Researcher: A catalytic histidine sits in the phosphate-binding pocket of our target, the phosphohistidine phosphatase SixA from Alphaproteobacteria.

The target sequence is: MSRTLILIRHCKSDWTTDAPTDHDRVLNPRGRRDAPRIGAWLAARDLIPDTVLCSDAQRTQETWERIATRLPSQPPVSLSHALYLAEPAAMLHAIRKAAGKTVALVGHCPGILTLAWDLAAMPVADPDFGAYPTGAVTVFDFDDATWGAVEQGEIRAFVTPRSLPDPA

The starting minibinder, 81 residues long, is: SEKEELAEILSLVAKKMGLTDAEFLDKLLDMDAEDFREKLEEVAESLDEDDDVTIEDIAKLEKVDLNELKRIFFKYYYENQ

A model of the two together, with the target as the first chain:
Amino acid sequence: MSRTLILIRHCKSDWTTDAPTDHDRVLNPRGRRDAPRIGAWLAARDLIPDTVLCSDAQRTQETWERIATRLPSQPPVSLSHALYLAEPAAMLHAIRKAAGKTVALVGHCPGILTLAWDLAAMPVADPDFGAYPTGAVTVFDFDDATWGAVEQGEIRAFVTPRSLPDPA
Amino acid sequence: SEKEELAEILSLVAKKMGLTDAEFLDKLLDMDAEDFREKLEEVAESLDEDDDVTIEDIAKLEKVDLNELKRIFFKYYYENQ
């Protein structure tokens, strides 16, 4: 029995919107275009989460909202301030408490990059995996019967907006 | 060391921008060289005598390759958790 984790770094955000704080920063036009492309990519591969763990920052919420517009169904979303700029341990804690076979987590660097490195069972040669740009997506498979037991998994896919096809 | 000094300067730039180190690192890891140059120019133009970061400090950052600065600051951040 396997578990699938989809790690998503929020899409590109903007400093020009007069947001009062970093938490309030929204996506810029590029980020708003990229998020649906991630959604289409997930849908084409039947990577539809059973649940979504999302930082409560505006940019992570908006990223997921726009991804979800391309999915055939709307999974439940758990918003958590504990995931805002979280360290890897906090994200892993949330993952280990999750339900369902496929879980998505939408978060921030540097923590989400570090978590992706910690979870990878084998080294990753793609230089973009080290940079982990906005909109980076990593899909992990774990051979575990529950989320509580996950430690390291196999990377099924890693994509960035640069590597995604243009929308039709 | 020189790397420690560069990391501390980057942290002071983050402070001038009103950001924590984590917030700044999240942004920095997605900047290209032009974005970074423009941001440093903005910071330099906003400096006053009371700021902990100086024009000389900014000039030191401008002399270093951005990808090296990213590695330096990422390591600094990780080591200070």

Modeller: Every structure and outcome here is computed, and none is measured. The starting design has no reliably predicted position on SixA. Each variant is made from the running best and compared with it, and mutations always refer to the binder.

Researcher: How do A22L, D26N and L29A change binding?

Modeller: They erode predicted binding. All lie in helix 2, where they add one leucine, trim another and remove a negative charge. Neither design docks convincingly, so contacts cannot explain the decline.

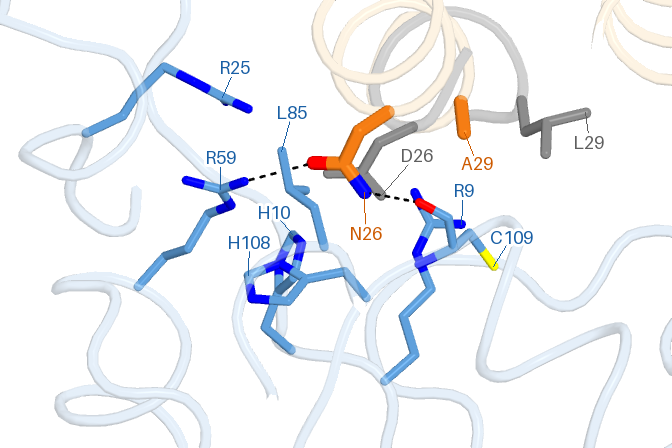
D26N and L29A near target R9, H10, R59 and H108, with old side chains gray, new ones orange and target residues blue. Only one of the repeated predictions is pictured each time, with dashes for its possible hydrogen bonds; the text goes by what most predictions agree on, which may be fewer bonds.

Researcher: Do L19Y and D26W improve, impair or maintain binding?

Modeller: They are predicted to impair it. Aromatic rings replace a loop leucine and the helix 2 aspartate, and the binder still finds no definite site.

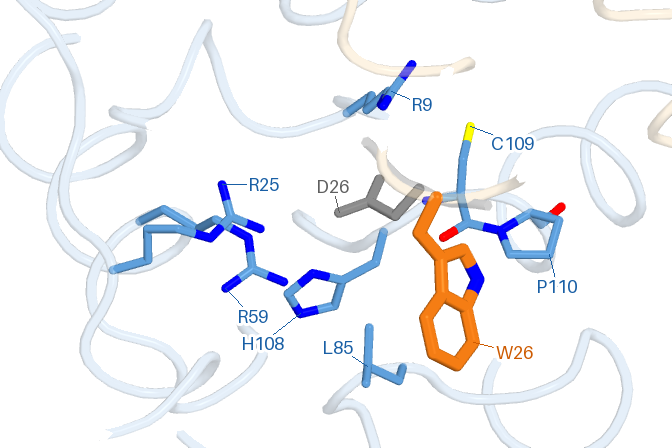
D26W with target R9, R25, R59, L85 and H108.

Researcher: Is the variant with E23K and Y77V worse at binding than the running best?

Modeller: Yes, it is predicted to be worse. It reverses a charge in helix 2 and removes a ring from helix 5, but its placement is too uncertain to show which matters.

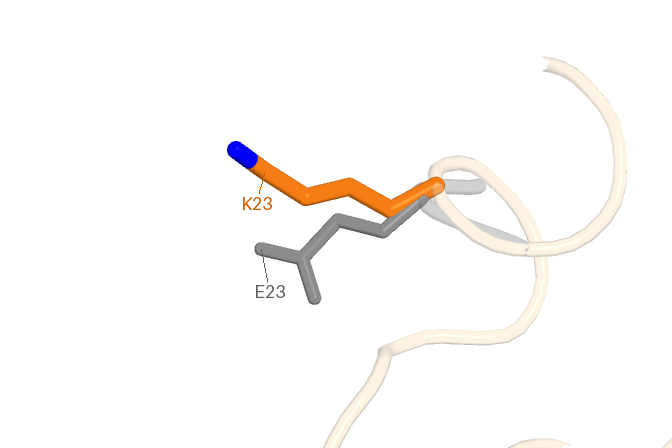
E23K, with the old binder laid onto the new pose and no target residue close enough to draw.

Researcher: Could L19E, L29V and Y77E cost the binder some grip?

Modeller: Yes, the modelled grip loosens. Acids replace the loop leucine and the helix 5 tyrosine, while position 29 shrinks. No trustworthy interface emerges to explain the loss.

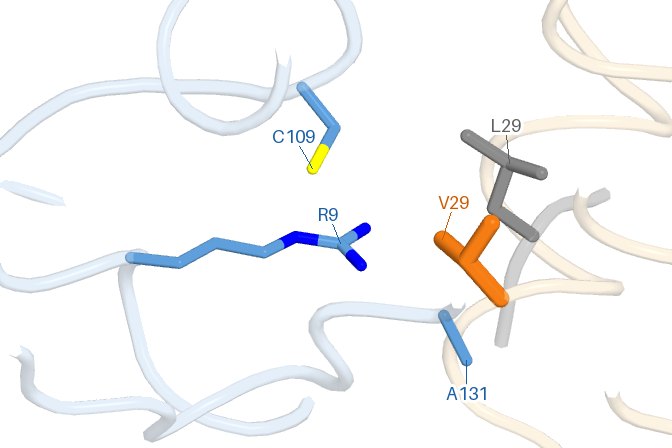
L29V with target R9, C109 and A131.

Researcher: What does D26V alone do to binding?

Modeller: It erodes predicted binding. Docking remains unresolved, but this single mutation suggests that the aspartate offers something valine lacks, perhaps its charge.

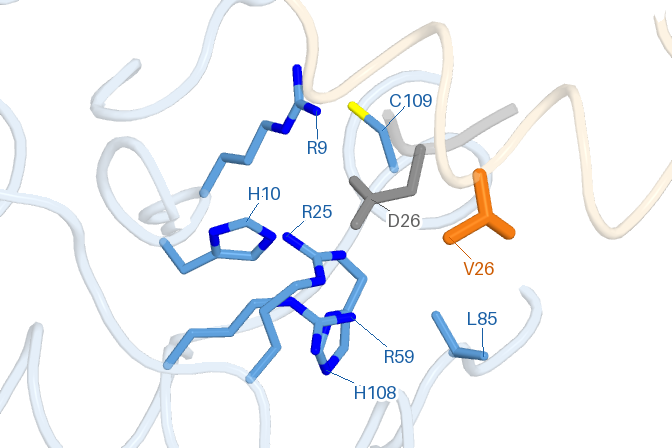
D26V with target R9, H10, R59 and H108.

Researcher: Would D26P, Y77F and Q81F improve, impair or maintain binding?

Modeller: They likely impair it, according to the prediction. Proline may disturb helix 2, position 77 loses its hydroxyl, and the final residue turns hydrophobic. With no dependable pose, the cause stays open.

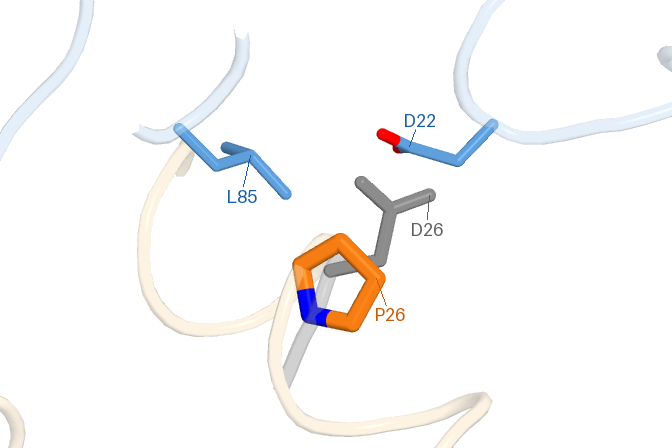
D26P with target D22 and L85, the old binder laid onto the new pose.

Researcher: Is the L12A variant worse at binding than the running best?

Modeller: No, it is predicted to be about equivalent. Shortening this helix 1 side chain leaves the binder's placement unsettled. The starting design remains the running best, with no mutation carried forward.

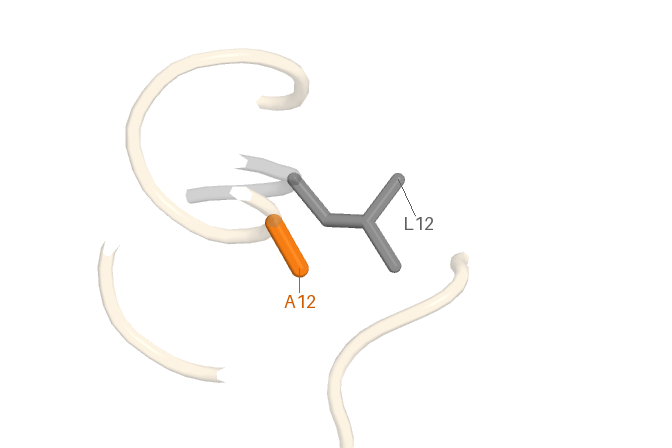
L12A, with no target residue close enough to draw.

Researcher: Could A22S and F74W weaken the grip?

Modeller: Yes, the computed grip loosens. Helix 2 gains a hydroxyl and helix 5 a larger ring, again without reliable contacts to interpret. Both mutations are dropped.

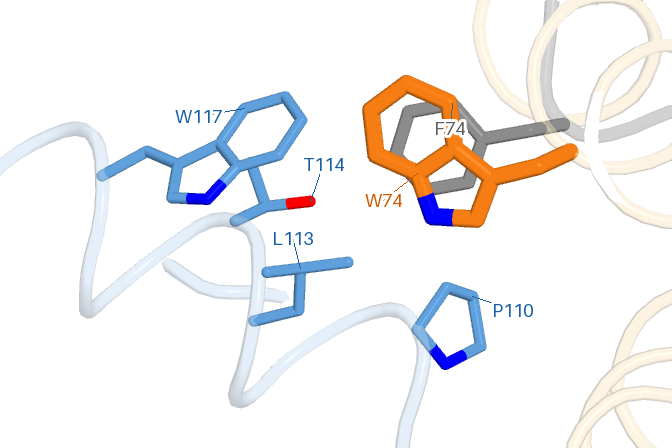
F74W with target P110, L113, T114 and W117.

Researcher: How do L29M, D30E and K39Y change binding?

Modeller: They boost predicted binding greatly, and the binder now takes a defined position. In helix 2, M29 rests against target C109 and makes a backbone hydrogen bond with target R9. Its neighbour E30 forms a salt bridge with the target's R25, hydrogen bonds with its K12 and S13, and touches its T134. In helix 3, Y39 lies against target W15.

Glutamate's extra reach, methionine's flexibility and tyrosine's aromatic face could each help, though their effects cannot be separated. All three enter the running best.

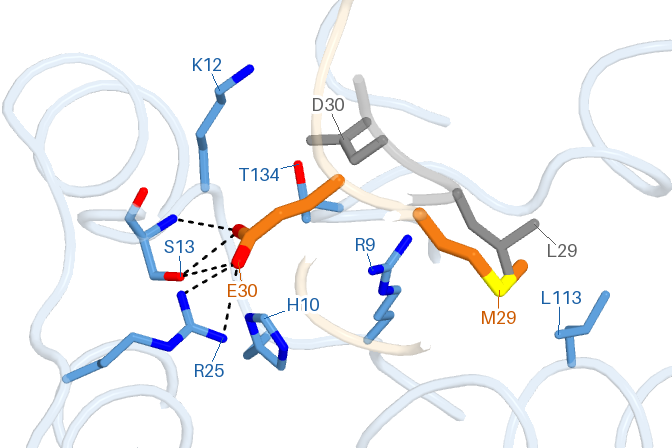
D30E and L29M with target R9, K12, S13, R25 and T134.

Researcher: Do L12A and M31F improve, impair or maintain binding?

Modeller: They are predicted to improve it greatly, and both are kept. Binder position 12 has no lasting target contact before or after. Loop residue 31 meets target W15 either way, but a phenyl ring may fit the indole better than methionine does. Elsewhere, binder E30 gains contact with target H10, while binder Q81 loses a hydrogen bond to target E87.

Crediting M31F is tempting, but L12A alone was neutral only in a design without a settled pose, so it may contribute here.

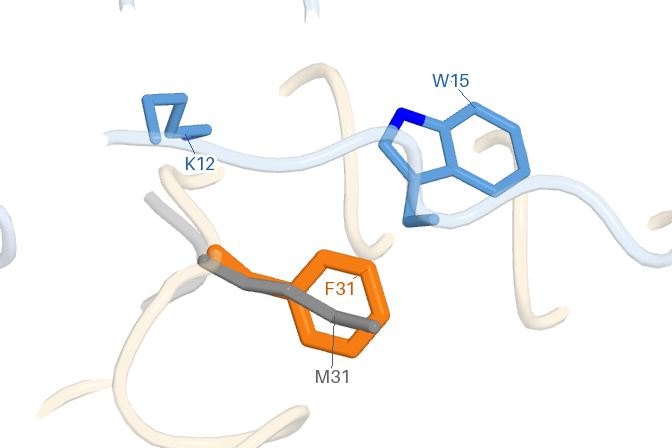
M31F with target K12 and W15.

Researcher: Is the variant with M29W and E30W worse at binding than the running best?

Modeller: Yes, it is predicted to be far worse, and it is discarded. In the running best, M29 fits against target C109 and L113, and E30 pairs with target R25 and hydrogen bonds to target K12 and S13. With the tryptophans, the defined pose disappears. Crowding, loss of the negative charge or both could be responsible.

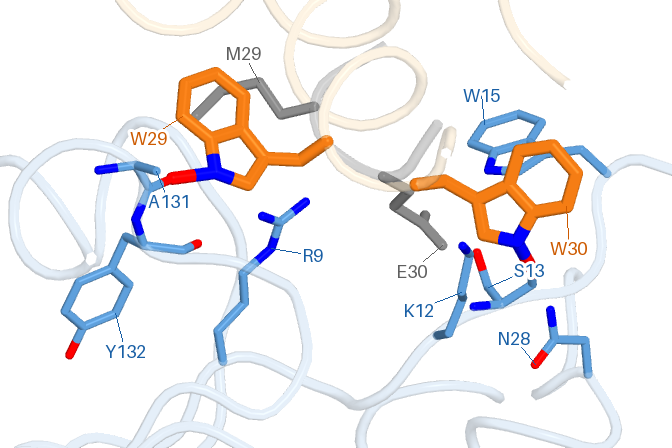
E30W and M29W with target R9, K12, S13, W15 and A131.

Researcher: Could E23I, D26E and F31V cost the binder some grip?

Modeller: Yes, the modelled grip loosens sharply, docking becomes uncertain, and none is kept. In the running best, D26 occupies the target's pocket, forming salt bridges with R9 and R59 and hydrogen bonds with H10, H108 and the backbone of C109. Its carboxylate plausibly stands in for phosphate, and glutamate may be too long to fit.

However, the variant also replaces E23, which hydrogen bonds to target Y84 and touches target D22 and L85, and removes the F31 ring from target W15. No single mutation can take the blame.

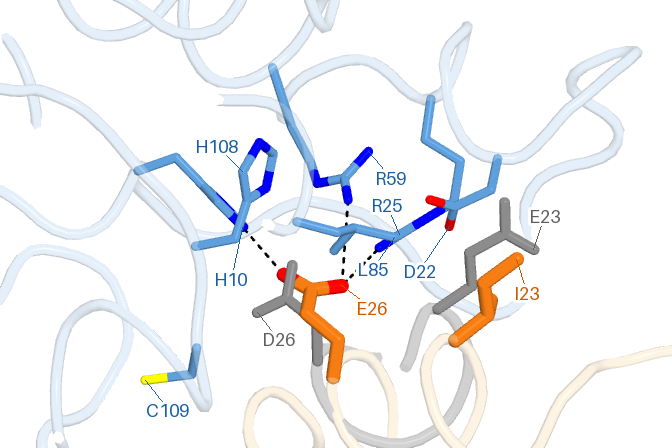
D26E and E23I with target H10, D22, R59, L85 and H108.

Researcher: What does D35E do to binding?

Modeller: It boosts predicted binding and is carried forward. This helix 3 residue keeps its salt bridge with target K12 and still touches target W15, though it no longer hydrogen bonds to that tryptophan. Binder Q81 regains its hydrogen bond to target E87. The longer acid may reach the lysine more comfortably, but the local contacts do not clearly explain the gain.

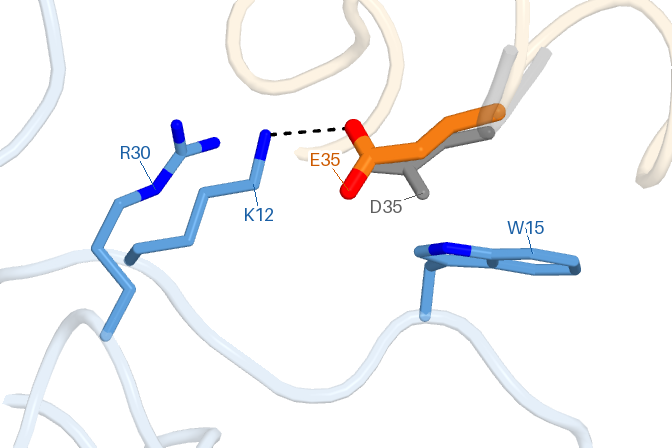
D35E with target K12, W15 and R30.

Researcher: Does E38A improve, impair or maintain binding?

Modeller: It is expected to maintain it. Both glutamate and alanine touch target W15 from helix 3, suggesting that the carboxylate adds little here. With no clear gain, the running best retains E38.

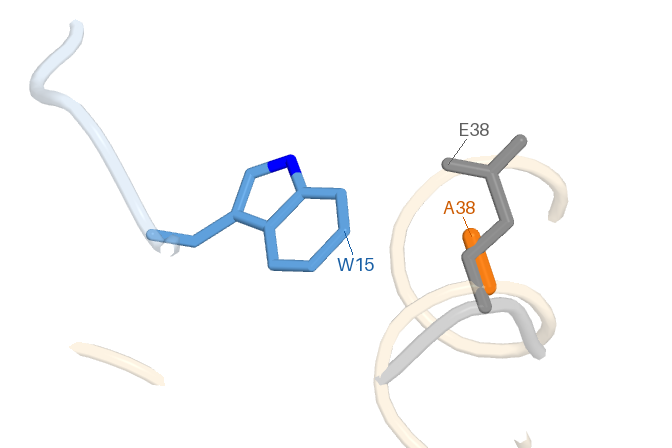
E38A with target W15.

Researcher: Is the variant with K27L and Q81R worse at binding than the running best?

Modeller: No, it is predicted to be better, and both mutations are kept. In helix 2, K27 lies against target W15 and hydrogen bonds to its backbone, but puts a positive charge near target R25. Leucine gives up that bond, keeps the tryptophan contact and removes the likely repulsion.

At the binder's end, R81 replaces a hydrogen bond to target E87 with a salt bridge and packing. Either charge change could explain the gain, which comes despite binder E35 losing touch with target W15.

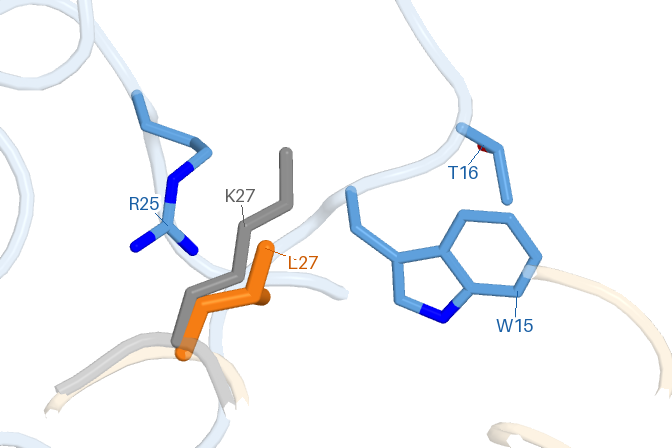
K27L with target W15, T16 and R25.

Researcher: Could D26H, E35V and E42M weaken the grip?

Modeller: Yes, the predicted grip loosens, so the running best stands. Binder H26 still meets the target's L85 and C109 backbone, but lacks aspartate's salt bridges to target R9 and R59 and its hydrogen bonds to the pocket histidines. In helix 3, V35 loses the pairing with target K12, and M42 loses contact with target W15.

The pose also shifts, bringing binder E30 against target W15 and breaking the bond between binder E23 and target Y84. Lost charge pairing is a plausible cause, though the mutations are not separated.

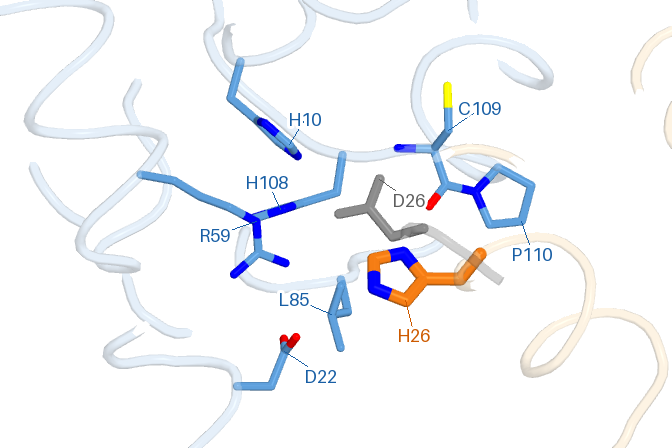
D26H with target H10, R59, L85, H108 and C109.

Researcher: Which design is best overall?

Modeller: The one carrying L12A, K27L, L29M, D30E, M31F, D35E, K39Y and Q81R. It has a confidently modelled interface and is predicted to bind far better than the start.

Its sequence is: SEKEELAEILSAVAKKMGLTDAEFLDLLMEFDAEEFREYLEEVAESLDEDDDVTIEDIAKLEKVDLNELKRIFFKYYYENR

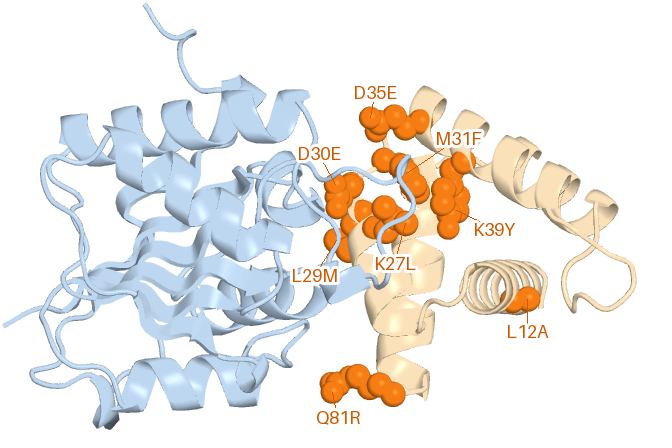
The final complex, with the target pale blue, the binder pale orange and side chains that differ from the start as orange spheres.

Researcher: What does this target want from a binder?

Modeller: The predictions favor acids on helix 2 facing the target's positively charged pocket: aspartate at binder position 26 for target R9, R59, H10 and H108, and glutamate at 30 for target R25 and S13. Between them, a flexible methionine at 29 meets target C109.

Around target W15, they favor nonpolar and aromatic surfaces, supplied by binder L27, F31 and Y39, while position 38 tolerates alanine. Binder L25, F74 and Y77 cover target P110, with F74 also reaching target L113 and W117. At the edges they favor opposite charges, with glutamate at 35 for target K12 and arginine at 81 for target E87.

They argue against replacing D26, since every variant doing so fares worse, although only D26V isolates that position. Paired tryptophans at 29 and 30 are also disfavored, as perhaps is a positive charge beside target R25. Most gains come from grouped mutations, so the combinations are better supported than their individual members.